# Substitutions in an antibody against a Bilophila cupin

The target was a Cupin 2 domain-containing protein from Bilophila. The starting antibody Fv addressed a loop-rich site near its N-terminus, mainly through CDR-H2 and CDR-H3. All structures and binding outcomes here were computed, and none was measured.

Target: MNGKRNILFVDKDAYPSLEEPELFDTLAAGAGSIRVERIVSNGQVTPEGEWYDQDLDEWVVVLEGEARLHYMDGEEVGLKKGDSLFLPKRRKHRVVYTSSPCIWLAIHADLLTPQSVVADAI

Starting Fv: VH: EVQLVESGAEVKKPGASVKVSCKASGYLFTNDIIHWVRQAPGQRLEWMGWIMFGRFYTKYSQKFQDRVTITRDTSASTAYMELSSLRSEDTAIYYCARSEGPSTDEDGRRKSVAMDYWGQGTLVTVSS VL: QSALTQPASVSGSPGQSITISCTGTSSDFGKRNYVSWFQQHPGKAPKLMLYDVSKRPSGVSSRFSGSKSGNTASLTISGLQAEDEADYYCSSDPRGKDMVFGGGTKLTVL

Folding the sequences together gives this model.
Amino acid sequence: MNGKRNILFVDKDAYPSLEEPELFDTLAAGAGSIRVERIVSNGQVTPEGEWYDQDLDEWVVVLEGEARLHYMDGEEVGLKKGDSLFLPKRRKHRVVYTSSPCIWLAIHADLLTPQSVVADAI
Amino acid sequence: EVQLVESGAEVKKPGASVKVSCKASGYLFTNDIIHWVRQAPGQRLEWMGWIMFGRFYTKYSQKFQDRVTITRDTSASTAYMELSSLRSEDTAIYYCARSEGPSTDEDGRRKSVAMDYWGQGTLVTVSS
Amino acid sequence: QSALTQPASVSGSPGQSITISCTGTSSDFGKRNYVSWFQQHPGKAPKLMLYDVSKRPSGVSSRFSGSKSGNTASLTISGLQAEDEADYYCSSDPRGKDMVFGGGTKLTVL
């Protein structure tokens, strides 16, 4: 898995009946200071030859439009409305395409990896 | 990592009630579930019910629904199970156990829930 | 409350493999394969060994594996060791019904 998850999609059989509890999904977890931002792109991309190399983990979701990212190791990820992505700290990446518009919600913090989200203190 | 610590052993007479506590150390998400499961001497595990720790959902086993009440105090990180109208056959070890609440995986399908952390058990003895 | 059926006891020698079965009805398992297995040593709380039929929690040896065919789930322990001697319980979490446990299997390592 490339860390991508569409947060709008729920399998038809997963919806609760009225007699069942709601479904509660932890999409990201972490400790310490947190920064939440909305990013508005209108076709902007990372300049040629430049790479993001971040000190904090990032969890990001596309709320409107679409985008494409390239990792320095050659992996590519396309994101459309509802797609979320976990970006590990220090993993170099660049945005190579954004739609007009593309609206993102991003969380920057020391995050747990998606497969190791746990209920206890780290 | 979550640790669950239960209250001490109790001796009760038939007809009385018992209230067992289960205190979590570490972090519980508001949608985590605390189950109550009992085990009579030499017998199988019996599920009694659960409570979603920071929400308003509770479920009781059909066998126990008329005698069991499960509650919690979120500020104390503690869940409680109270069993009323005790009989000798209620003599058992009462465990609390934690699982994640109802959720979906990355494909939008329901995840299974698993009781991954257990309390040490509380012996309740009912004798005349 | 219904129960899943397990053999009362199973035995094996160190280094061998053993399998413990867990049989129920289709309603005991429901549409989803939410089967867990627990190990319980005398005087101790149960420990989760497998969930979702075959998934291992962190820290559980790969000697423990699981499968399910129809209404029978199986726990297999390979390379038996003395510390594997314990009681083993299966459970199922059928949607819309009470959670159920098996009757338990005592594993003896000879």

Numbering is sequential along each chain, and residues given without a heavy-chain or light-chain label belong to the target.

## Candidate 1

Heavy-chain R55->Q changed a CDR-H2 residue resting on F24, and light-chain M99->L a CDR-L3 residue without steady target contact. Predicted affinity went up, making this the incumbent, the best design so far. The pose shifted, but glutamine still lay against F24 and leucine remained out of contact, so the contacts left the gain unexplained.

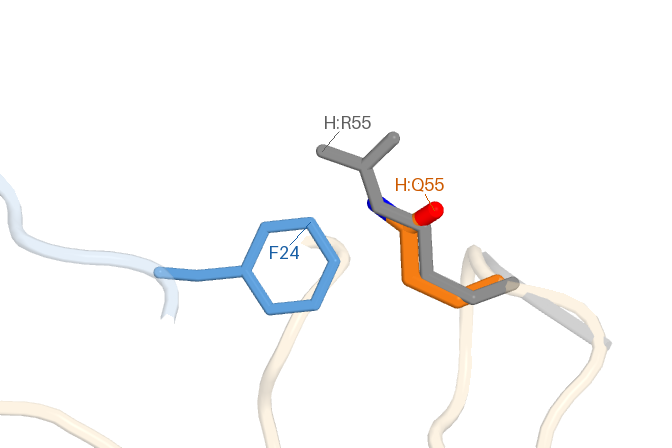
Heavy-chain R55->Q beside F24, with the old side chain gray, the new one orange and the target blue. Each close-up shows one of several predicted models, with close polar atoms joined by dashes; the text goes by what most predictions agree on, which may be fewer bonds.

## Candidate 2

Heavy-chain Y57->W replaced a tyrosine that touched P21 and F24 and hydrogen-bonded to E22. Light-chain R95->Y replaced an arginine bonded to E20 and the D13 and Y15 backbones. According to the prediction, the pair held the target about as well as the incumbent, which stayed.

Both new rings packed without those polar bonds. In the shifted pose, light-chain R32 engaged D13 and E20, possibly compensating.

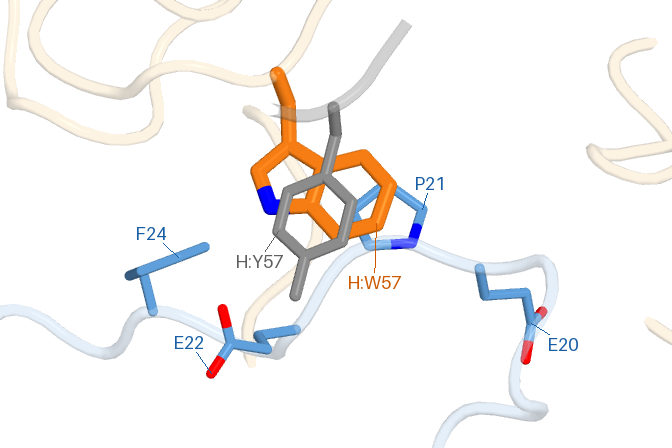
Heavy-chain Y57->W with E20, P21, E22 and F24.

## Candidate 3

Heavy-chain G108->E altered a CDR-H3 glycine bonded backbone to backbone with D11, and light-chain Y51->H a framework residue against V118. Computed affinity was lower than the incumbent's.

Glutamate kept the backbone bond and paired with R5, but sat near D25, where repulsion may have offset that gain. Histidine lost V118, and heavy-chain Y57 released F24 and the E22 backbone.

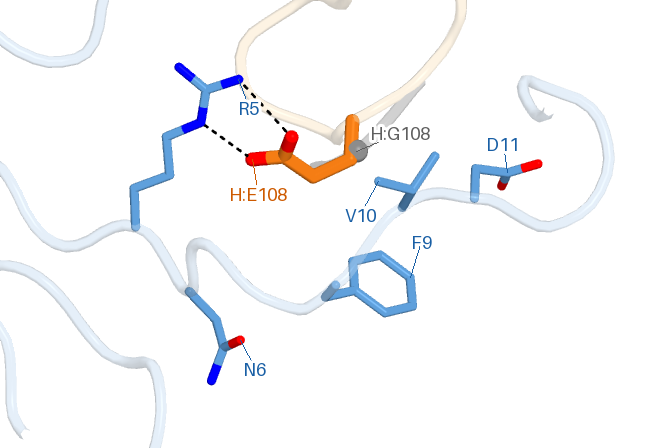
Heavy-chain G108->E with R5, F9, V10 and D11.

## Candidate 4

Heavy-chain Y57->G removed the ring covering P21, E22 and F24, and heavy-chain R110->K changed the partner of A14, L23 and E20. Light-chain R56->N and S58->G altered CDR-L2, where only the arginine grazed A121 and I122. For modelled binding, the set was strongly detrimental.

Glycine lost contact, while lysine kept the E20 salt bridge but neither L23 nor the A14 backbone bond. The pose shifted, and light-chain R95 lost its backbone bonds. The accumulated losses probably explained the drop.

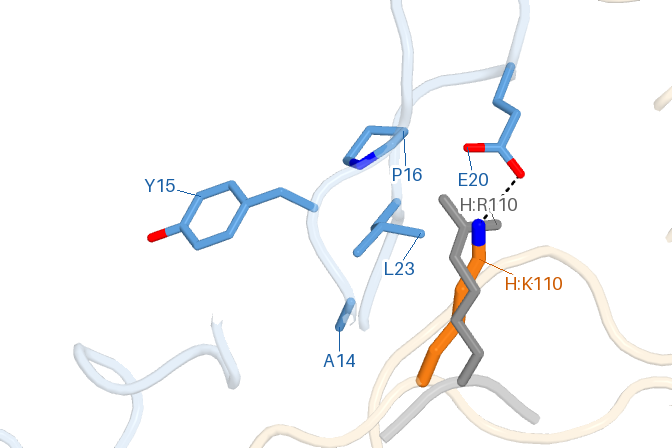
Heavy-chain R110->K with A14, E20 and L23.

## Candidate 5

Heavy-chain E106->F and R109->S changed CDR-H3 residues that respectively brushed R5 and leaned on D11. Under these substitutions, expected affinity rose, and both entered the incumbent.

Phenylalanine packed against M1, G3, R5 and S116, while serine only skimmed D11 and A14. Heavy-chain D105 traded its R5 bond for bonds to S116, V117 and V118. Burial of the ring plausibly helped, although it was not tested alone.

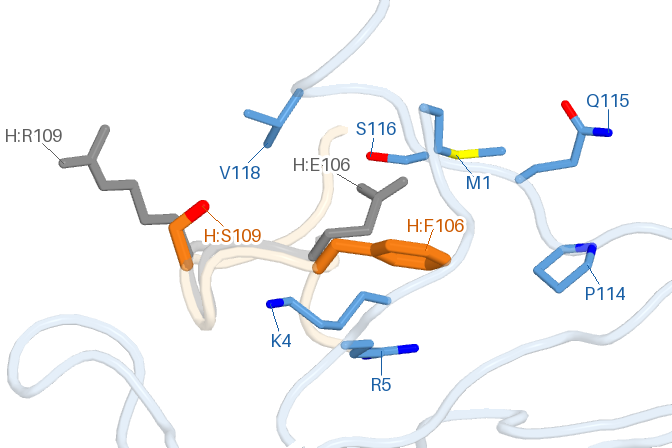
Heavy-chain E106->F and R109->S with M1, R5, S116 and V118.

## Candidate 6

Heavy-chain E100->L in CDR-H3 and light-chain K97->S in CDR-L3 replaced residues with no lasting target contact. The prediction made the antibody neither appreciably better nor worse at holding the target, and the incumbent stood.

Leucine reached A121 and I122 in the target's C-terminal tail. However, the pose shifted and heavy-chain D105 returned from the tail to R5, perhaps an even trade.

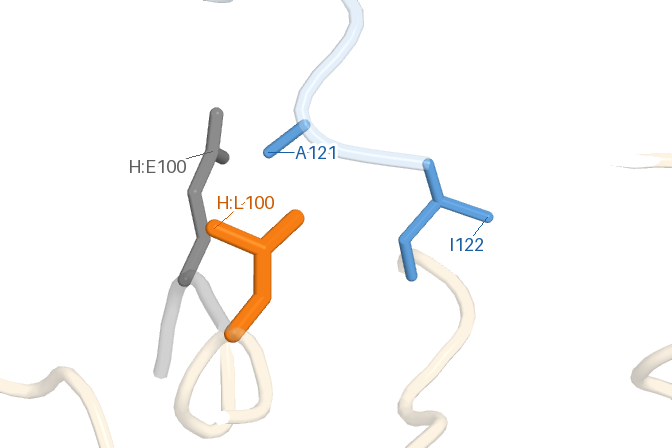
Heavy-chain E100->L with A121 and I122.

## Candidate 7

Heavy-chain Q55->R restored arginine over F24, and heavy-chain D107->E lengthened a CDR-H3 residue lying on V118. Against the incumbent, predicted affinity was far lower.

Arginine added Y52 packing and an E37 salt bridge, yet glutamate merely grazed F9 and heavy-chain D105 lost its tail bonds. Those bonds also vanished in candidate 6, so they hardly explained a fall this large.

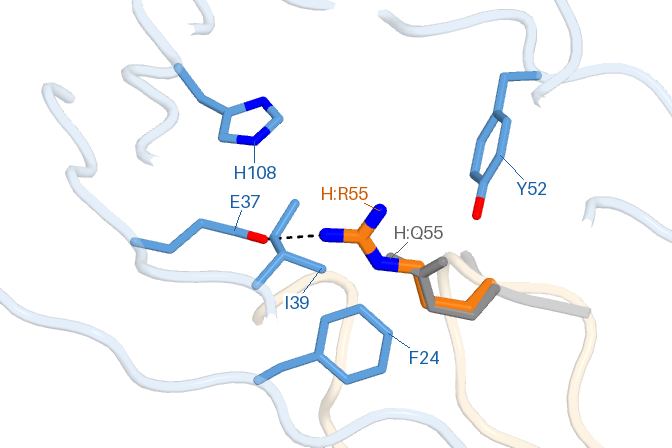
Heavy-chain Q55->R with F24, E37 and Y52, the old binder laid onto the new pose.

## Candidate 8

The substitutions were heavy-chain F29->N, Y57->H, S103->M and G108->Y. The CDR-H1 phenylalanine had no steady contact, tyrosine held P21, E22 and F24, serine brushed L23 through D25, and glycine bonded to D11. For predicted binding, the combination was severely detrimental. The antibody could not be placed reliably, leaving the cause unresolved.

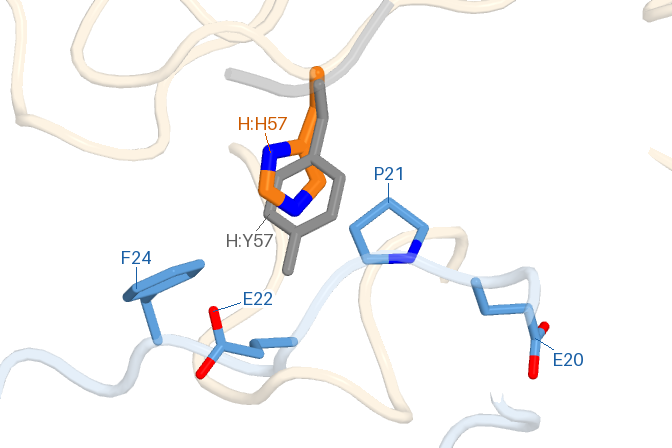
Heavy-chain Y57->H laid onto the earlier pose, with P21, E22 and F24.

## Candidate 9

Heavy-chain R110->W replaced the arginine engaging A14, L23 and E20, and light-chain Y51->T a tyrosine just reaching V117. With this pair, computed affinity went down.

Tryptophan still packed against A14 and L23 but lost the backbone bond and salt bridge, suggesting that bulk could not replace arginine's polar reach. Threonine grazed V118, and heavy-chain D105 let go of V117 and V118.

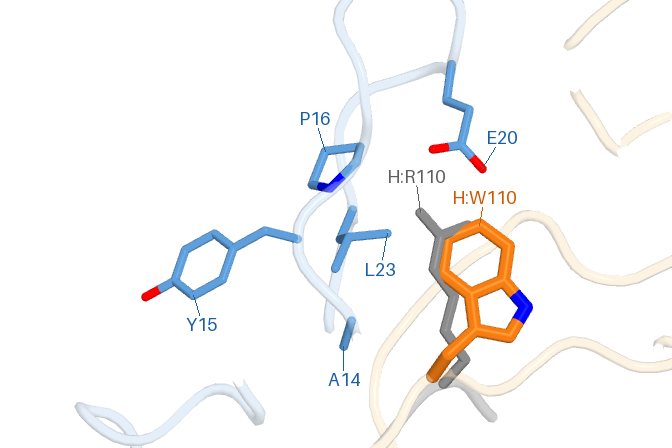
Heavy-chain R110->W with A14, E20 and L23.

## Candidate 10

Heavy-chain D107->G and G108->D swapped the aspartate on V118 with the glycine bonded to D11. According to the prediction, the antibody became far worse at holding the target. No dependable pose emerged; the loop may have needed glycine's backbone freedom at its original position.

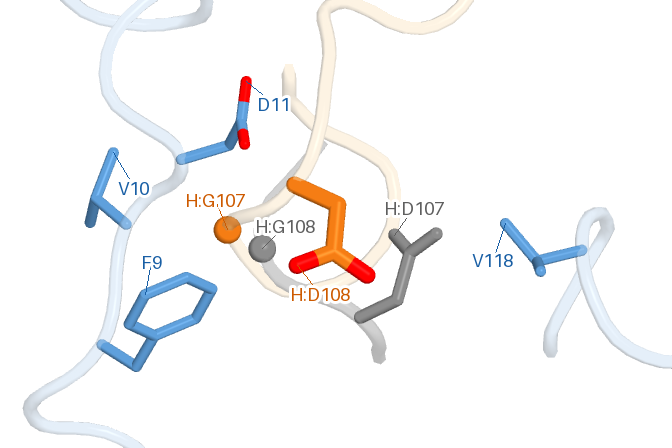
Heavy-chain D107->G and G108->D laid onto the earlier pose, with F9, D11 and V118.

## Candidate 11

Heavy-chain T104->N changed the CDR-H3 threonine hydrogen-bonded to R5 and D25, and heavy-chain R110->M the arginine at A14, L23 and E20. Expected affinity was much lower than the incumbent's, and the pose was uncertain. Disturbing two polar anchors together was a likely cause.

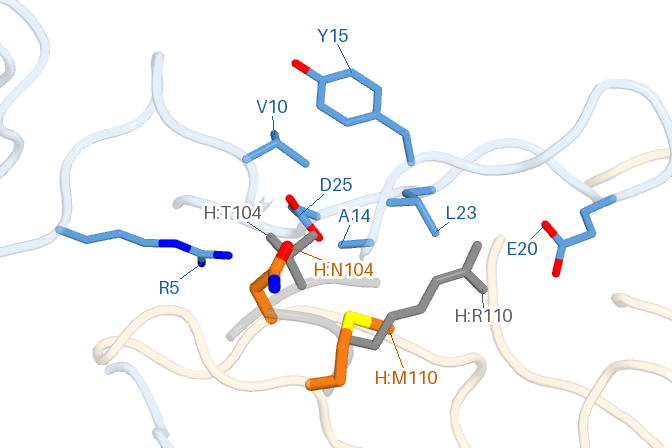
Heavy-chain T104->N and R110->M laid onto the earlier pose, with R5, A14, E20 and D25.

## Candidate 12

Heavy-chain E100->L, S109->R and D116->F, all in CDR-H3, came with light-chain V35->L in CDR-L1. Only the serine had touched the target, lightly, at D11 and A14. For modelled binding, the set was beneficial, and it became the incumbent.

Heavy-chain L100 packed against D120 and I122, and heavy-chain F116 against D120 and A121. Arginine again leaned on D11, while light-chain L35 made no steady contact. Heavy-chain F106 and K111 gained V118 as heavy-chain D105 returned to R5. Broader packing on the tail may have helped, since the same heavy-chain leucine had brought no net gain in candidate 6.

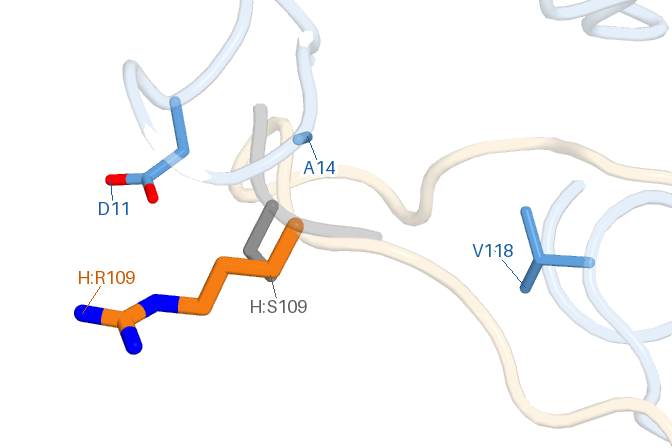
Heavy-chain S109->R with D11, A14 and V118.

## Candidate 13

Heavy-chain L100->P replaced the leucine on D120 and I122, and heavy-chain F106->E the ring spanning G3, K4, R5, P114 and V118. Under these substitutions, predicted affinity fell.

Proline retained only I122, glutamate touched M1 and R5, and heavy-chain K111 lost its bonds to the tail backbone. Reduced nonpolar packing was a plausible reason, consistent with candidate 5.

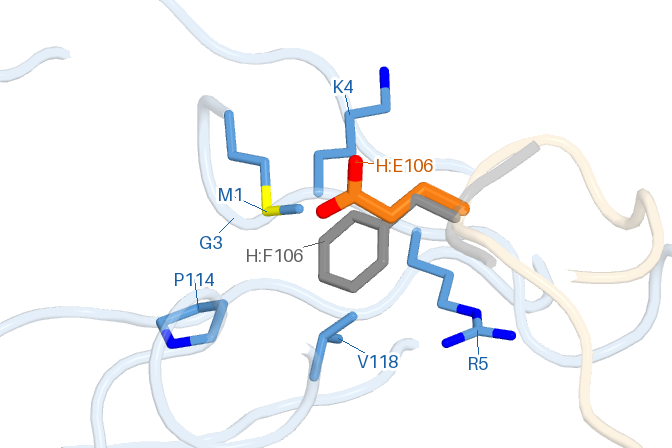
Heavy-chain F106->E with G3, R5, P114 and V118.

## Candidate 14

Heavy-chain M52->F, R98->Y and D105->R came with light-chain Y51->M. The CDR-H2 methionine had covered P21 and F24, the CDR-H3 arginine touched I122, the aspartate's backbone bonded to R5, and the tyrosine bonded to D120. The prediction made this antibody worse at holding the target.

Phenylalanine kept both partners, and the new arginine kept R5 and reached I122. However, the pose shifted, heavy-chain Y98 made no steady contact, and light-chain M51 and heavy-chain L100 were off D120. A looser hold on the tail may have contributed.

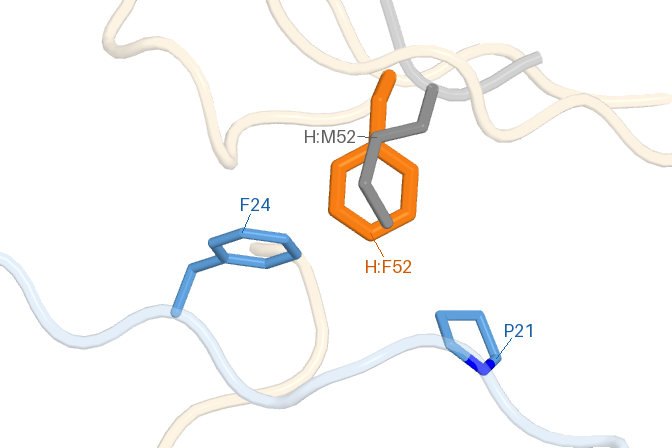
Heavy-chain M52->F with P21 and F24.

## Candidate 15

Heavy-chain R98->E, F116->A and Y117->K changed residues along D120 through I122, while heavy-chain G108->P changed the partner of D11. Computed affinity was far below the incumbent's, with no trustworthy pose. Proline's rigid backbone, which lacks an amide hydrogen, might have disrupted the D11 pairing, but the other substitutions were also suspects.

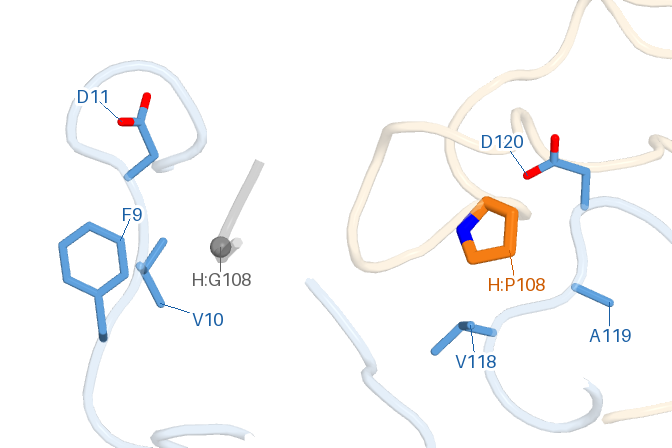
Heavy-chain G108->P laid onto the earlier pose, with V10, D11 and V118.

## Candidate 16

Heavy-chain R98->S and Y117->I replaced residues at the tail's end, heavy-chain R109->Q the arginine on D11, and light-chain Y51->R the tyrosine bonded to D120. For predicted binding, these were detrimental.

Glutamine kept D11, and the new arginine formed a D120 salt bridge and an I122 backbone bond. Serine and isoleucine lost contact, however, and CDR-H2 loosened at P21 and E22, apparently outweighing those gains.

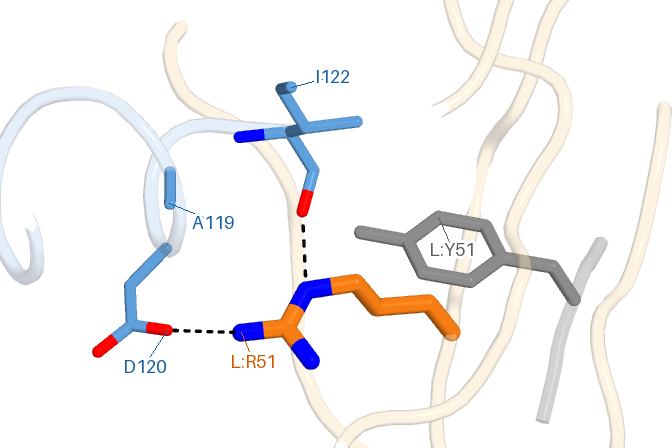
Light-chain Y51->R with A119, D120 and I122.

## The resulting design

Candidate 12 was best overall, with predicted binding far better than the start and a moderately confident interface. It carried heavy-chain R55->Q, E100->L, E106->F and D116->F, plus light-chain V35->L and M99->L.

Final Fv: VH: EVQLVESGAEVKKPGASVKVSCKASGYLFTNDIIHWVRQAPGQRLEWMGWIMFGQFYTKYSQKFQDRVTITRDTSASTAYMELSSLRSEDTAIYYCARSLGPSTDFDGRRKSVAMFYWGQGTLVTVSS VL: QSALTQPASVSGSPGQSITISCTGTSSDFGKRNYLSWFQQHPGKAPKLMLYDVSKRPSGVSSRFSGSKSGNTASLTISGLQAEDEADYYCSSDPRGKDLVFGGGTKLTVL

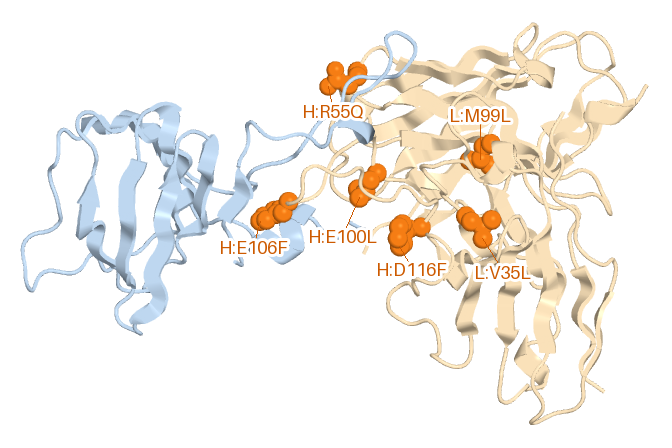
The final complex, with the target pale blue, the antibody pale orange and side chains differing from the start as orange spheres.

## What the target wanted

The predictions favored a polar core in CDR-H3: heavy-chain T104 at R5 and D25, heavy-chain G108 against the D11 backbone, and heavy-chain R110 at A14 and L23. Light-chain R32 and R95 supplied positive charge for E20, while heavy-chain W50, M52 and Y57 covered the P21 and F24 patch beside neutral heavy-chain Q55.

They also favored nonpolar side chains toward the target's termini, with heavy-chain F106 between them and heavy-chain L100 and F116 on the tail, where light-chain Y51 bonded to D120.

They disfavored every combination that replaced heavy-chain R98, D107, G108 or R110, or light-chain Y51, although none of those substitutions was tested alone. Nor did they reward a new salt bridge when existing packing and backbone bonds were lost alongside it.